The target is the PX domain of human sorting nexin-8.

Target sequence: ARDTVQVELIPEKKGLFLKHVEYEVSSQRFKSSVYRRYNDFVVFQEMLLHKFPYRMVPALPPKRMLGADREFIEARRRALKRFVNLVARHPLFSEDVVLKLFLSFSGSD

Starting antibody Fv, with heavy (HC) and light (LC) chains each numbered sequentially: VH: QVQLVQSGAEVKKPGSSVKVSCKASGYTFTSYAISWVRQAPGQGLEWIGGIRPGYDTTNYNAKFQGRVTITVDKSTTTAYMELSSLRSEDTAVYFCARGNPFTSIISMGVWGQGTTVTVSS VL: DIQMTQSPSSLSASVGDRVTITCKASQSIYFLLAWYQQKPGKAPKFLIYAADRRASGVPDRFSGSGSGTDFTLTISSLQPEDFATYFCQQGKGATATFGQGTKLEIK

A model of the two together, with the target as the first chain:
Amino acid sequence: ARDTVQVELIPEKKGLFLKHVEYEVSSQRFKSSVYRRYNDFVVFQEMLLHKFPYRMVPALPPKRMLGADREFIEARRRALKRFVNLVARHPLFSEDVVLKLFLSFSGSD
Amino acid sequence: QVQLVQSGAEVKKPGSSVKVSCKASGYTFTSYAISWVRQAPGQGLEWIGGIRPGYDTTNYNAKFQGRVTITVDKSTTTAYMELSSLRSEDTAVYFCARGNPFTSIISMGVWGQGTTVTVSS
Amino acid sequence: DIQMTQSPSSLSASVGDRVTITCKASQSIYFLLAWYQQKPGKAPKFLIYAADRRASGVPDRFSGSGSGTDFTLTISSLQPEDFATYFCQQGKGATATFGQGTKLEIK
Repeated sequence: ARDTVQVELIPEKKGLFLKHVEYEVSSQRFKSSVYRRYNDFVVFQEMLLHKFPYRMVPALPPKRMLGADREFIEARRRALKRFVNLVARHPLFSEDVVLKLFLSFSGSD
Repeated sequence: QVQLVQSGAEVKKPGSSVKVSCKASGYTFTSYAISWVRQAPGQGLEWIGGIRPGYDTTNYNAKFQGRVTITVDKSTTTAYMELSSLRSEDTAVYFCARGNPFTSIISMGVWGQGTTVTVSS
Repeated sequence: DIQMTQSPSSLSASVGDRVTITCKASQSIYFLLAWYQQKPGKAPKFLIYAADRRASGVPDRFSGSGSGTDFTLTISSLQPEDFATYFCQQGKGATATFGQGTKLEIK
């Protein structure tokens, strides 16, 4: 299945820690828009690694900070966008329910 | 069935504050954002801000930053919008609306009935 | 900030006409656009989400199209109950901006 997934930075509140930075993840295929934090991508990748242990799951950008806060956040945003689009365009991962949930489920509970 | 029921009309003097309530029912309150939108007489729609009750995260239109506070009470599934330092141009109908989790958190799929706030000197 | 420019500001049309309303964003909002219908004294009614998806219960004479910056709402055969004001709304980045509105009046 073909998809185009956008990843946009949600404007930060003053005093917010990096771990609370949110990204708007929008899937053309599912016509959805959900908010995700970096750790949500980590959990998603871990689910894929567990489910597909012998497949090449795309890498995530690093957890640790290097460089300036704004430049790091933008570089991370671009890398998360690449990651999710690689997953969404993969012949196996694109059809898996874990991706559908990641791109379309907005539950916080 | 999903409902948003707002508090009654208010008449206020300039310089005072107003707090409008929005009681939500028929869905899992913490899973959906609530937005506040106003409409002055004969005018268009203006987004004030919103809150995600599950995260207690608020976002405000910069125009209202510093004068508006949006809160929730999860135990009563009620959202509140408080606007302070009222002026005559704040006279409007104030709506609450619930977001749609599958399109955009601030796509406003279900609307309250509106609360008329009149600010007169 | 993302500005939404809606046109025309008003129009008159007859029952049965095809009506087109446009909405332009100051920067790309991808598909993150909604359309609302509002009748006097009432709350807005959700019509279209994600640029081209009809909300539940919305008749198929309403259609949305566009992506990026240019969006269109089309009513293919105007009915008496369609006379109302229509608003577009962008929802990118956890903020919202409405267009100025288009008042659709009966001829």

All structures and outcomes here were predicted rather than measured, and real binding may differ.

The first mutant, HC T58D with LC R53W and G93Y, scored far below the starting design, which remained the reference. Originally, HC Thr58 hydrogen-bonded to target Lys13, LC Arg53 lay against target Lys31, and the LC Gly93 backbone bonded to target Glu24. The mutant could not be placed reliably on the target, so its contacts offered no explanation.

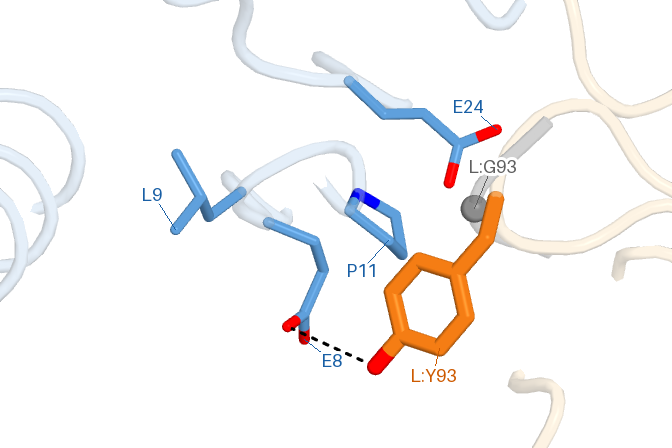
LC G93Y near target Glu8, Pro11 and Glu24, with the old residue gray, the new one orange and target residues blue. Here and below, any dashes link polar atoms that lie close in one sampled model; the text follows the consensus of the predictions, so the two can differ.

HC T58D with LC Y30L and L32S underperformed in silico. HC Asp58 lost the hydrogen bond to target Lys13, LC Leu30 lost the one to target Glu8, and LC Ser32 made no lasting contact. The binder shifted, giving up some packing on target Tyr35, Ser26 and Ser27, which new bonds elsewhere apparently did not repay.

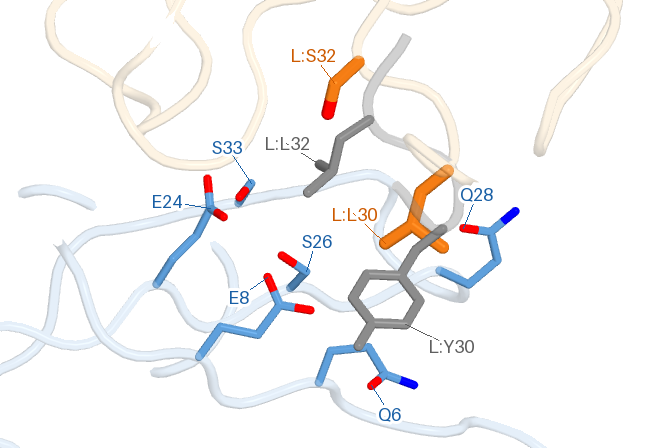
LC Y30L and L32S with target Gln6, Glu8, Ser26 and Ser33.

Together, HC S31N and T103N were predicted to be harmless, though no improvement. The longer HC Asn31 hydrogen-bonded to target Ser108 and Asp109. HC Asn103 lost the backbone bond to target Ser33, but neighbouring HC Phe102 took it over, which may have kept the loop anchored.

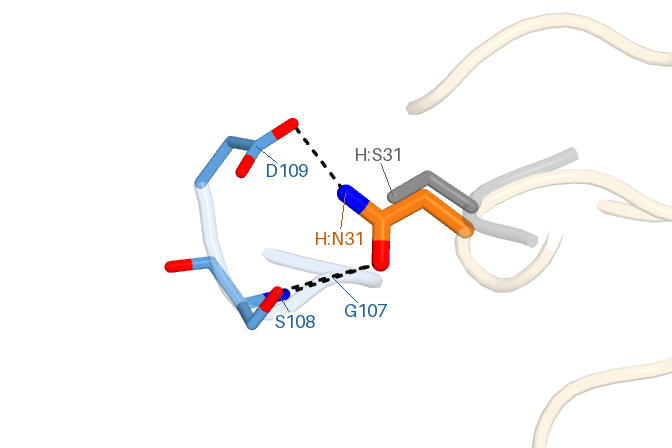
HC S31N beside target Gly107, Ser108 and Asp109.

HC I105P with LC Y30N and G91S scored level with the reference. Proline covered target Tyr35 as isoleucine had, and LC Ser91 added little. LC Asn30 traded the tyrosine's contacts with target Gln6 and Glu8 for a hydrogen bond to target Gln28, while LC Lys92 formed a possibly compensating salt bridge to that glutamate.

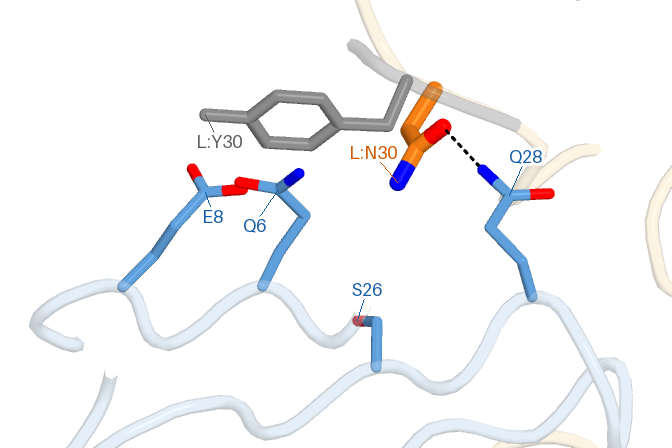
LC Y30N among target Gln6, Glu8, Ser26 and Gln28.

With HC S31N, HC I105P and LC R53E, the modelled interaction held steady. HC Asn31 reached target Gly107 and Ser108, and HC Pro105 rested on target Ser33 and Tyr35. Reversing the charge at LC 53 created a salt bridge to target Lys31, but that lysine lost its bond to the LC Ala50 backbone, perhaps cancelling the benefit.

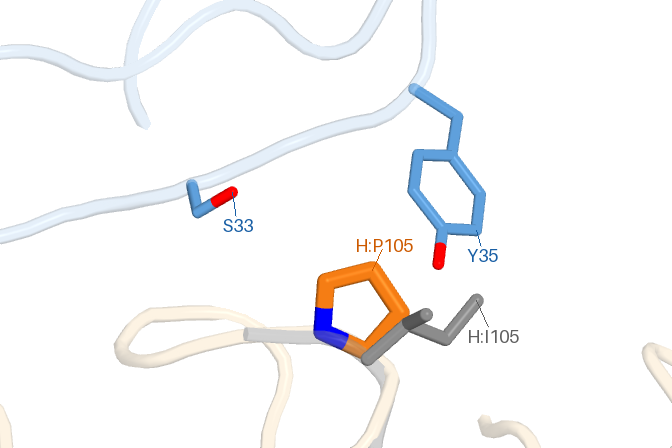
HC I105P with target Ser33 and Tyr35.

HC S104T with LC G91S was predicted to be tolerated. Where serine had only brushed the target, HC Thr104 hydrogen-bonded to its Glu24 and Ser33 and packed against its Val34 and Tyr35. LC Ser91 stayed peripheral. The binder shifted and lost packing at HC Ile105, LC Ala50 and LC Ala94, so contacts seemed merely redistributed.

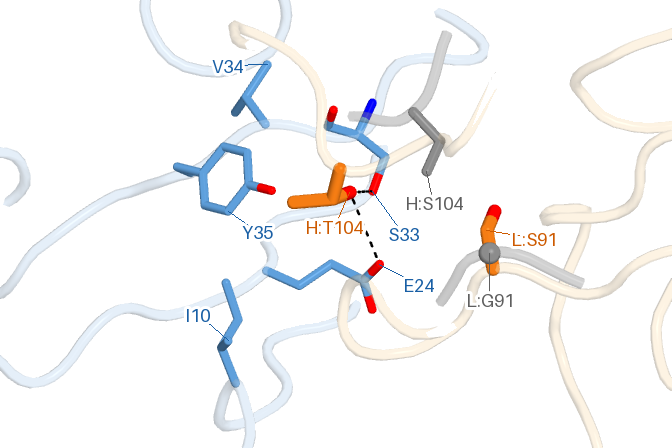
HC S104T and LC G91S near target Glu24, Ser33 and Tyr35, with the old binder overlaid on the new pose.

The mutant carrying HC G54Y, F102Y and I105P outperformed the starting design in silico and became the reference. HC Tyr54 reached target Ser108, where glycine had made no stable contact. HC Tyr102 settled against target Phe105, replacing the phenylalanine's glancing contacts, and HC Pro105 stayed on target Tyr35. The added aromatic packing plausibly helped, although no mutation was tested alone.

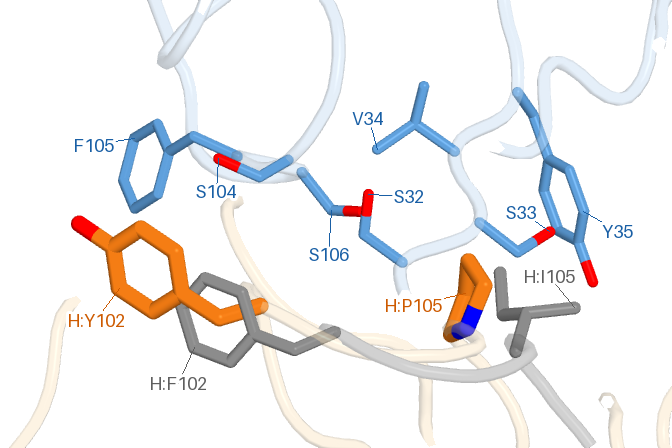
HC F102Y and I105P with target Ser33, Tyr35 and Phe105.

HC P105L with LC Y30N scored about the same as this new reference. HC Leu105 met target Tyr35 through a backbone hydrogen bond instead of packing, and LC Asn30 gave up the tyrosine's hold on target Gln6 and Glu8. The ring at LC 30 again looked dispensable.

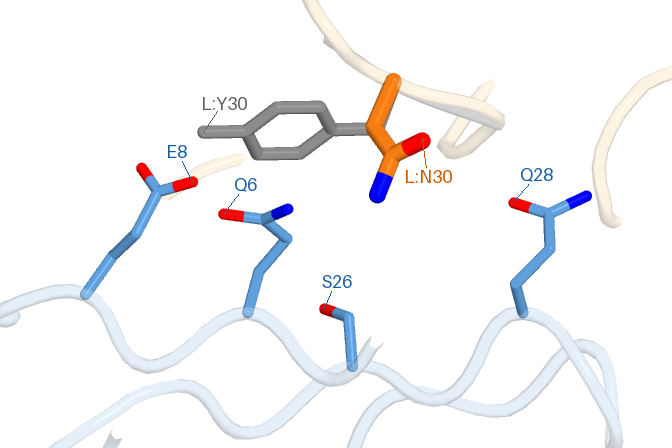
LC Y30N near target Gln6, Glu8, Ser26 and Gln28.

Pairing HC T57K with LC A94V left the modelled interaction about as strong. Unlike threonine, HC Lys57 formed salt bridges with target Glu12 and Glu22, but it also approached target Arg37, whose positive charge may have offset them. LC Val94 kept the alanine's packing on target Ile10 and Tyr35.

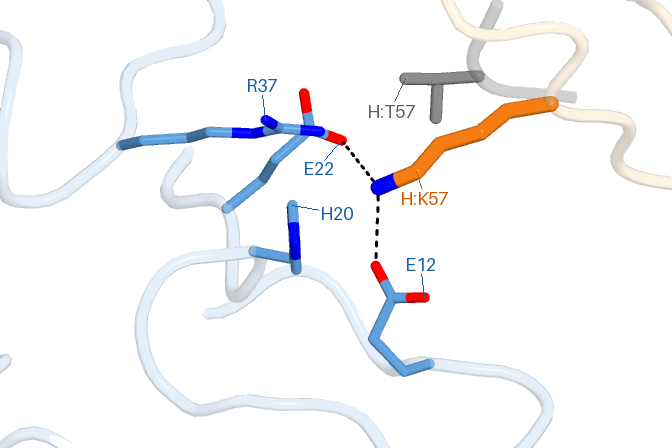
HC T57K among target Glu12, His20, Glu22 and Arg37.

HC Y55Q, T58E and S104N were together predicted to be harmless. HC Gln55 lost the tyrosine's packing on target Arg37, while HC Glu58 gained a salt bridge and a backbone hydrogen bond to target Lys13, possibly an even trade. HC Asn104, like serine, only grazed the target.

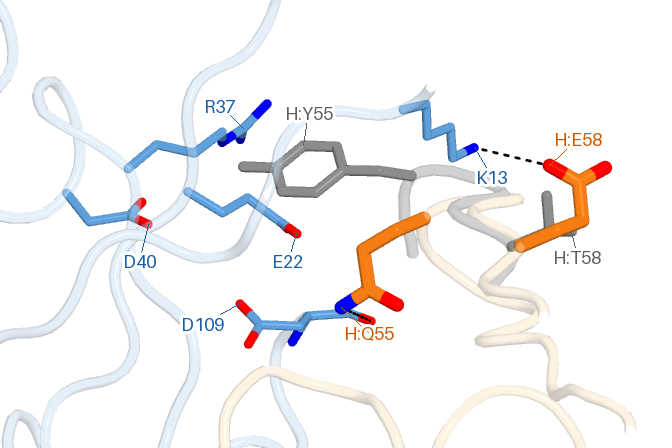
HC T58E and Y55Q with target Lys13, Glu22 and Arg37.

With HC Y55Q, HC I106L and LC Y30N, the modelled interaction got stronger, and all three were carried forward. HC Gln55 loosened contact with target Arg37, LC Asn30 released target Glu8, and HC Leu106 remained at the fringe of target Tyr35. These changes did not explain the gain. It may have arisen indirectly, since HC Thr30 now hydrogen-bonded to target Ser108 and the HC Thr103 backbone paired with target Ser33.

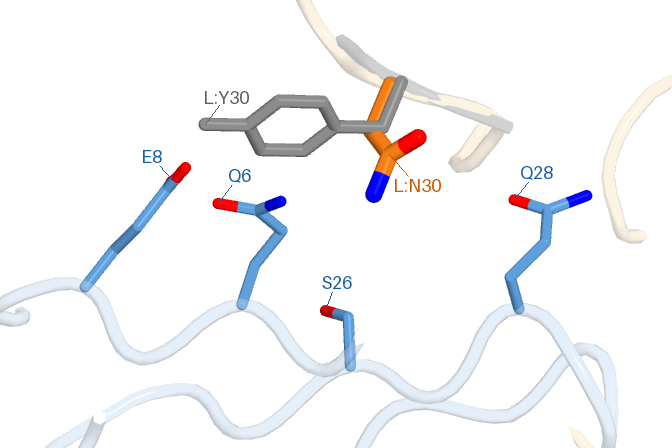
LC Y30N beside target Gln6, Glu8, Ser26 and Gln28.

HC T28K with Y102L was predicted to be harmful. HC Lys28 turned a faint contact into a hydrogen bond with target Ser108 and a salt bridge with target Asp109, but HC Thr30 and Ser31 each lost a bond to that serine. HC Leu102 still lay against target Phe105. Either the disturbed hydrogen bonds or the missing aromatic ring could have been responsible.

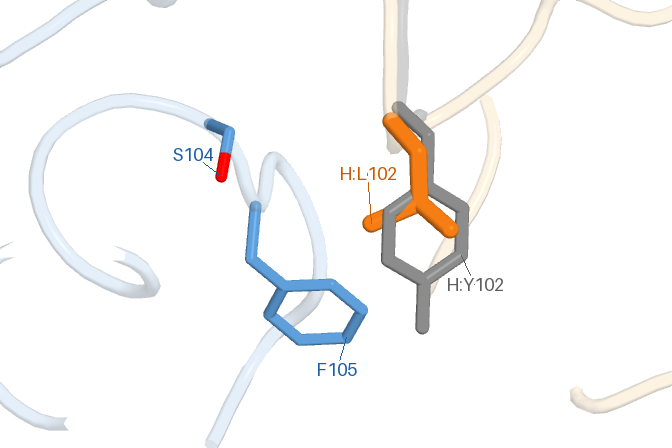
HC Y102L with target Ser104 and Phe105.

Trimming two side chains, through HC Y54G and LC A94G, was predicted to be tolerated. HC Gly54 no longer packed against target Ser108, nor LC Gly94 against target Ile10 and Tyr35. Neither side chain seemed essential in this background, but without a gain the reference kept both.

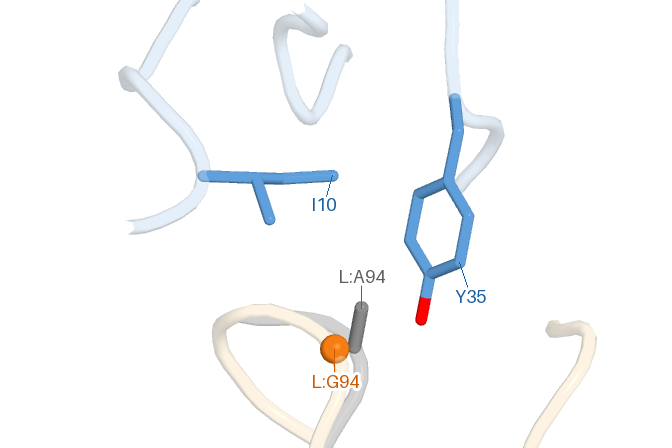
LC A94G near target Ile10 and Tyr35.

HC P105F with LC G93Y scored below the reference. LC Tyr93 kept the backbone bond to target Glu24 and added contacts with target Glu8, Ile10 and Pro11. However, HC Phe105 hardly engaged target Tyr35, where proline had packed, and HC Tyr102 came off target Phe105. One or both new rings may have been too bulky to preserve the fit.

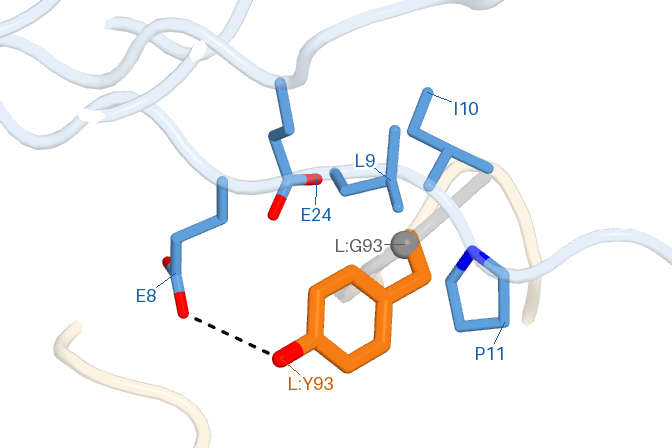
LC G93Y among target Glu8, Ile10, Pro11 and Glu24.

HC T58D with LC G93D made the modelled interaction weaker. HC Asp58 retained the backbone bond to target Lys13 but lost the threonine's side-chain bond. LC Asp93 also kept its backbone bond, to target Glu24, while placing a negative charge beside that glutamate. Repulsion was a plausible cost, as was the loss of HC Pro101's contacts with target Phe105 and Ser106.

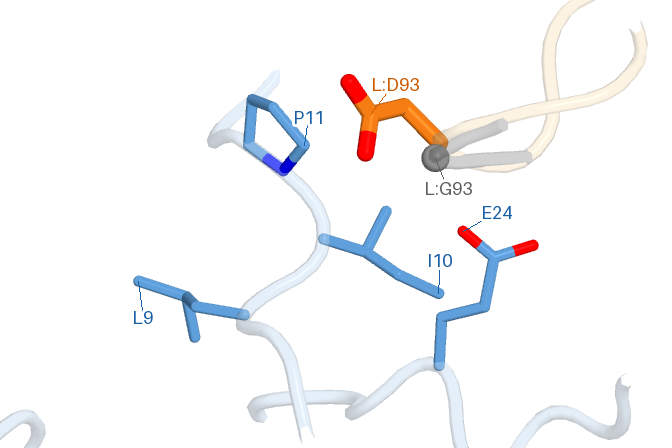
LC G93D with target Ile10, Pro11 and Glu24.

HC P101V with S104N was predicted to be advantageous, and this mutant became the reference. HC Val101 preserved the proline's packing on target Phe105 and backbone pairing with target Ser106, while HC Asn104 skimmed target Ser33 as serine had. The contacts revealed neither the reason for the gain nor which mutation supplied it.

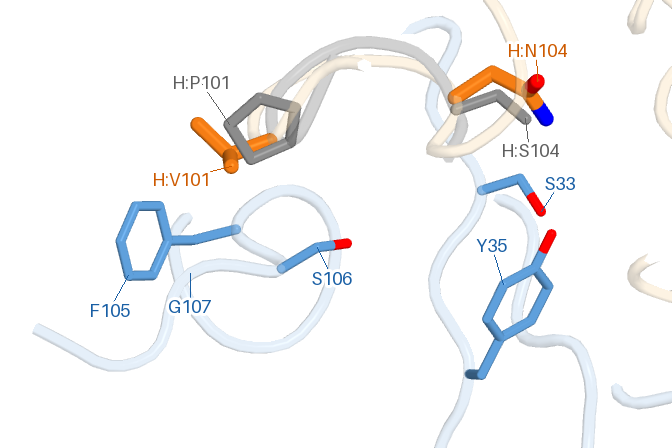
HC P101V and S104N near target Ser33, Phe105 and Ser106.

The combination of HC T28Q, S31R and R52W underperformed badly in silico. HC Gln28 stayed marginal, and HC Arg31 added a salt bridge to target Asp109, but HC Thr30 and Tyr54 lost their contacts with target Ser108. HC Trp52 still covered target Tyr35 yet, being uncharged, could not replace the arginine's salt bridge to target Glu22. That loss was a likely contributor, though it was not isolated.

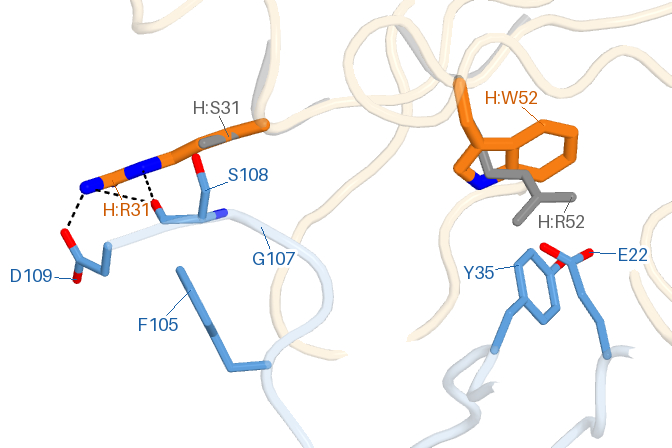
HC S31R and R52W with target Glu22, Tyr35, Ser108 and Asp109.

The best design scored far above the start and carried HC G54Y, Y55Q, P101V, F102Y, S104N, I105P and I106L, plus LC Y30N.

Its sequence: VH: QVQLVQSGAEVKKPGSSVKVSCKASGYTFTSYAISWVRQAPGQGLEWIGGIRPYQDTTNYNAKFQGRVTITVDKSTTTAYMELSSLRSEDTAVYFCARGNVYTNPLSMGVWGQGTTVTVSS VL: DIQMTQSPSSLSASVGDRVTITCKASQSINFLLAWYQQKPGKAPKFLIYAADRRASGVPDRFSGSGSGTDFTLTISSLQPEDFATYFCQQGKGATATFGQGTKLEIK

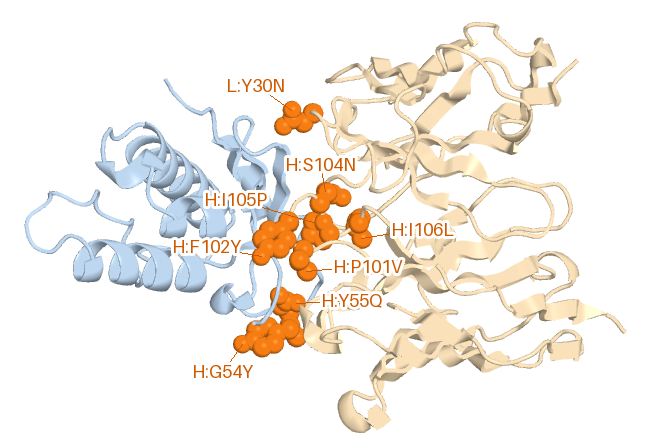
The final complex, with the target pale blue, the binder pale orange and side chains that differ from the start as orange spheres.

Overall, the predictions favored an HC CDR3 that bridged two patches of the target. HC Val101 and Tyr102 supplied nonpolar and aromatic packing on target Phe105, a compact nonpolar residue such as HC Pro105 covered target Tyr35, and backbone bonds held target Ser106 and Ser33. Small polar side chains at HC 30 and 31 suited target Ser108, and arginine at HC 52 matched target Glu22. On the light chain, aromatic LC Phe31 and acidic LC Asp52 engaged target Lys31, LC Lys92 paired with target Glu8, and asparagine sufficed at LC 30.

The predictions disfavored mutants with a bulky or acidic replacement for LC Gly93, or with HC Trp52, Asp58, Leu102 or Phe105, although each came with other mutations. Extra salt bridges were no guarantee of a predicted gain, particularly when existing hydrogen bonds and packing were lost along the way.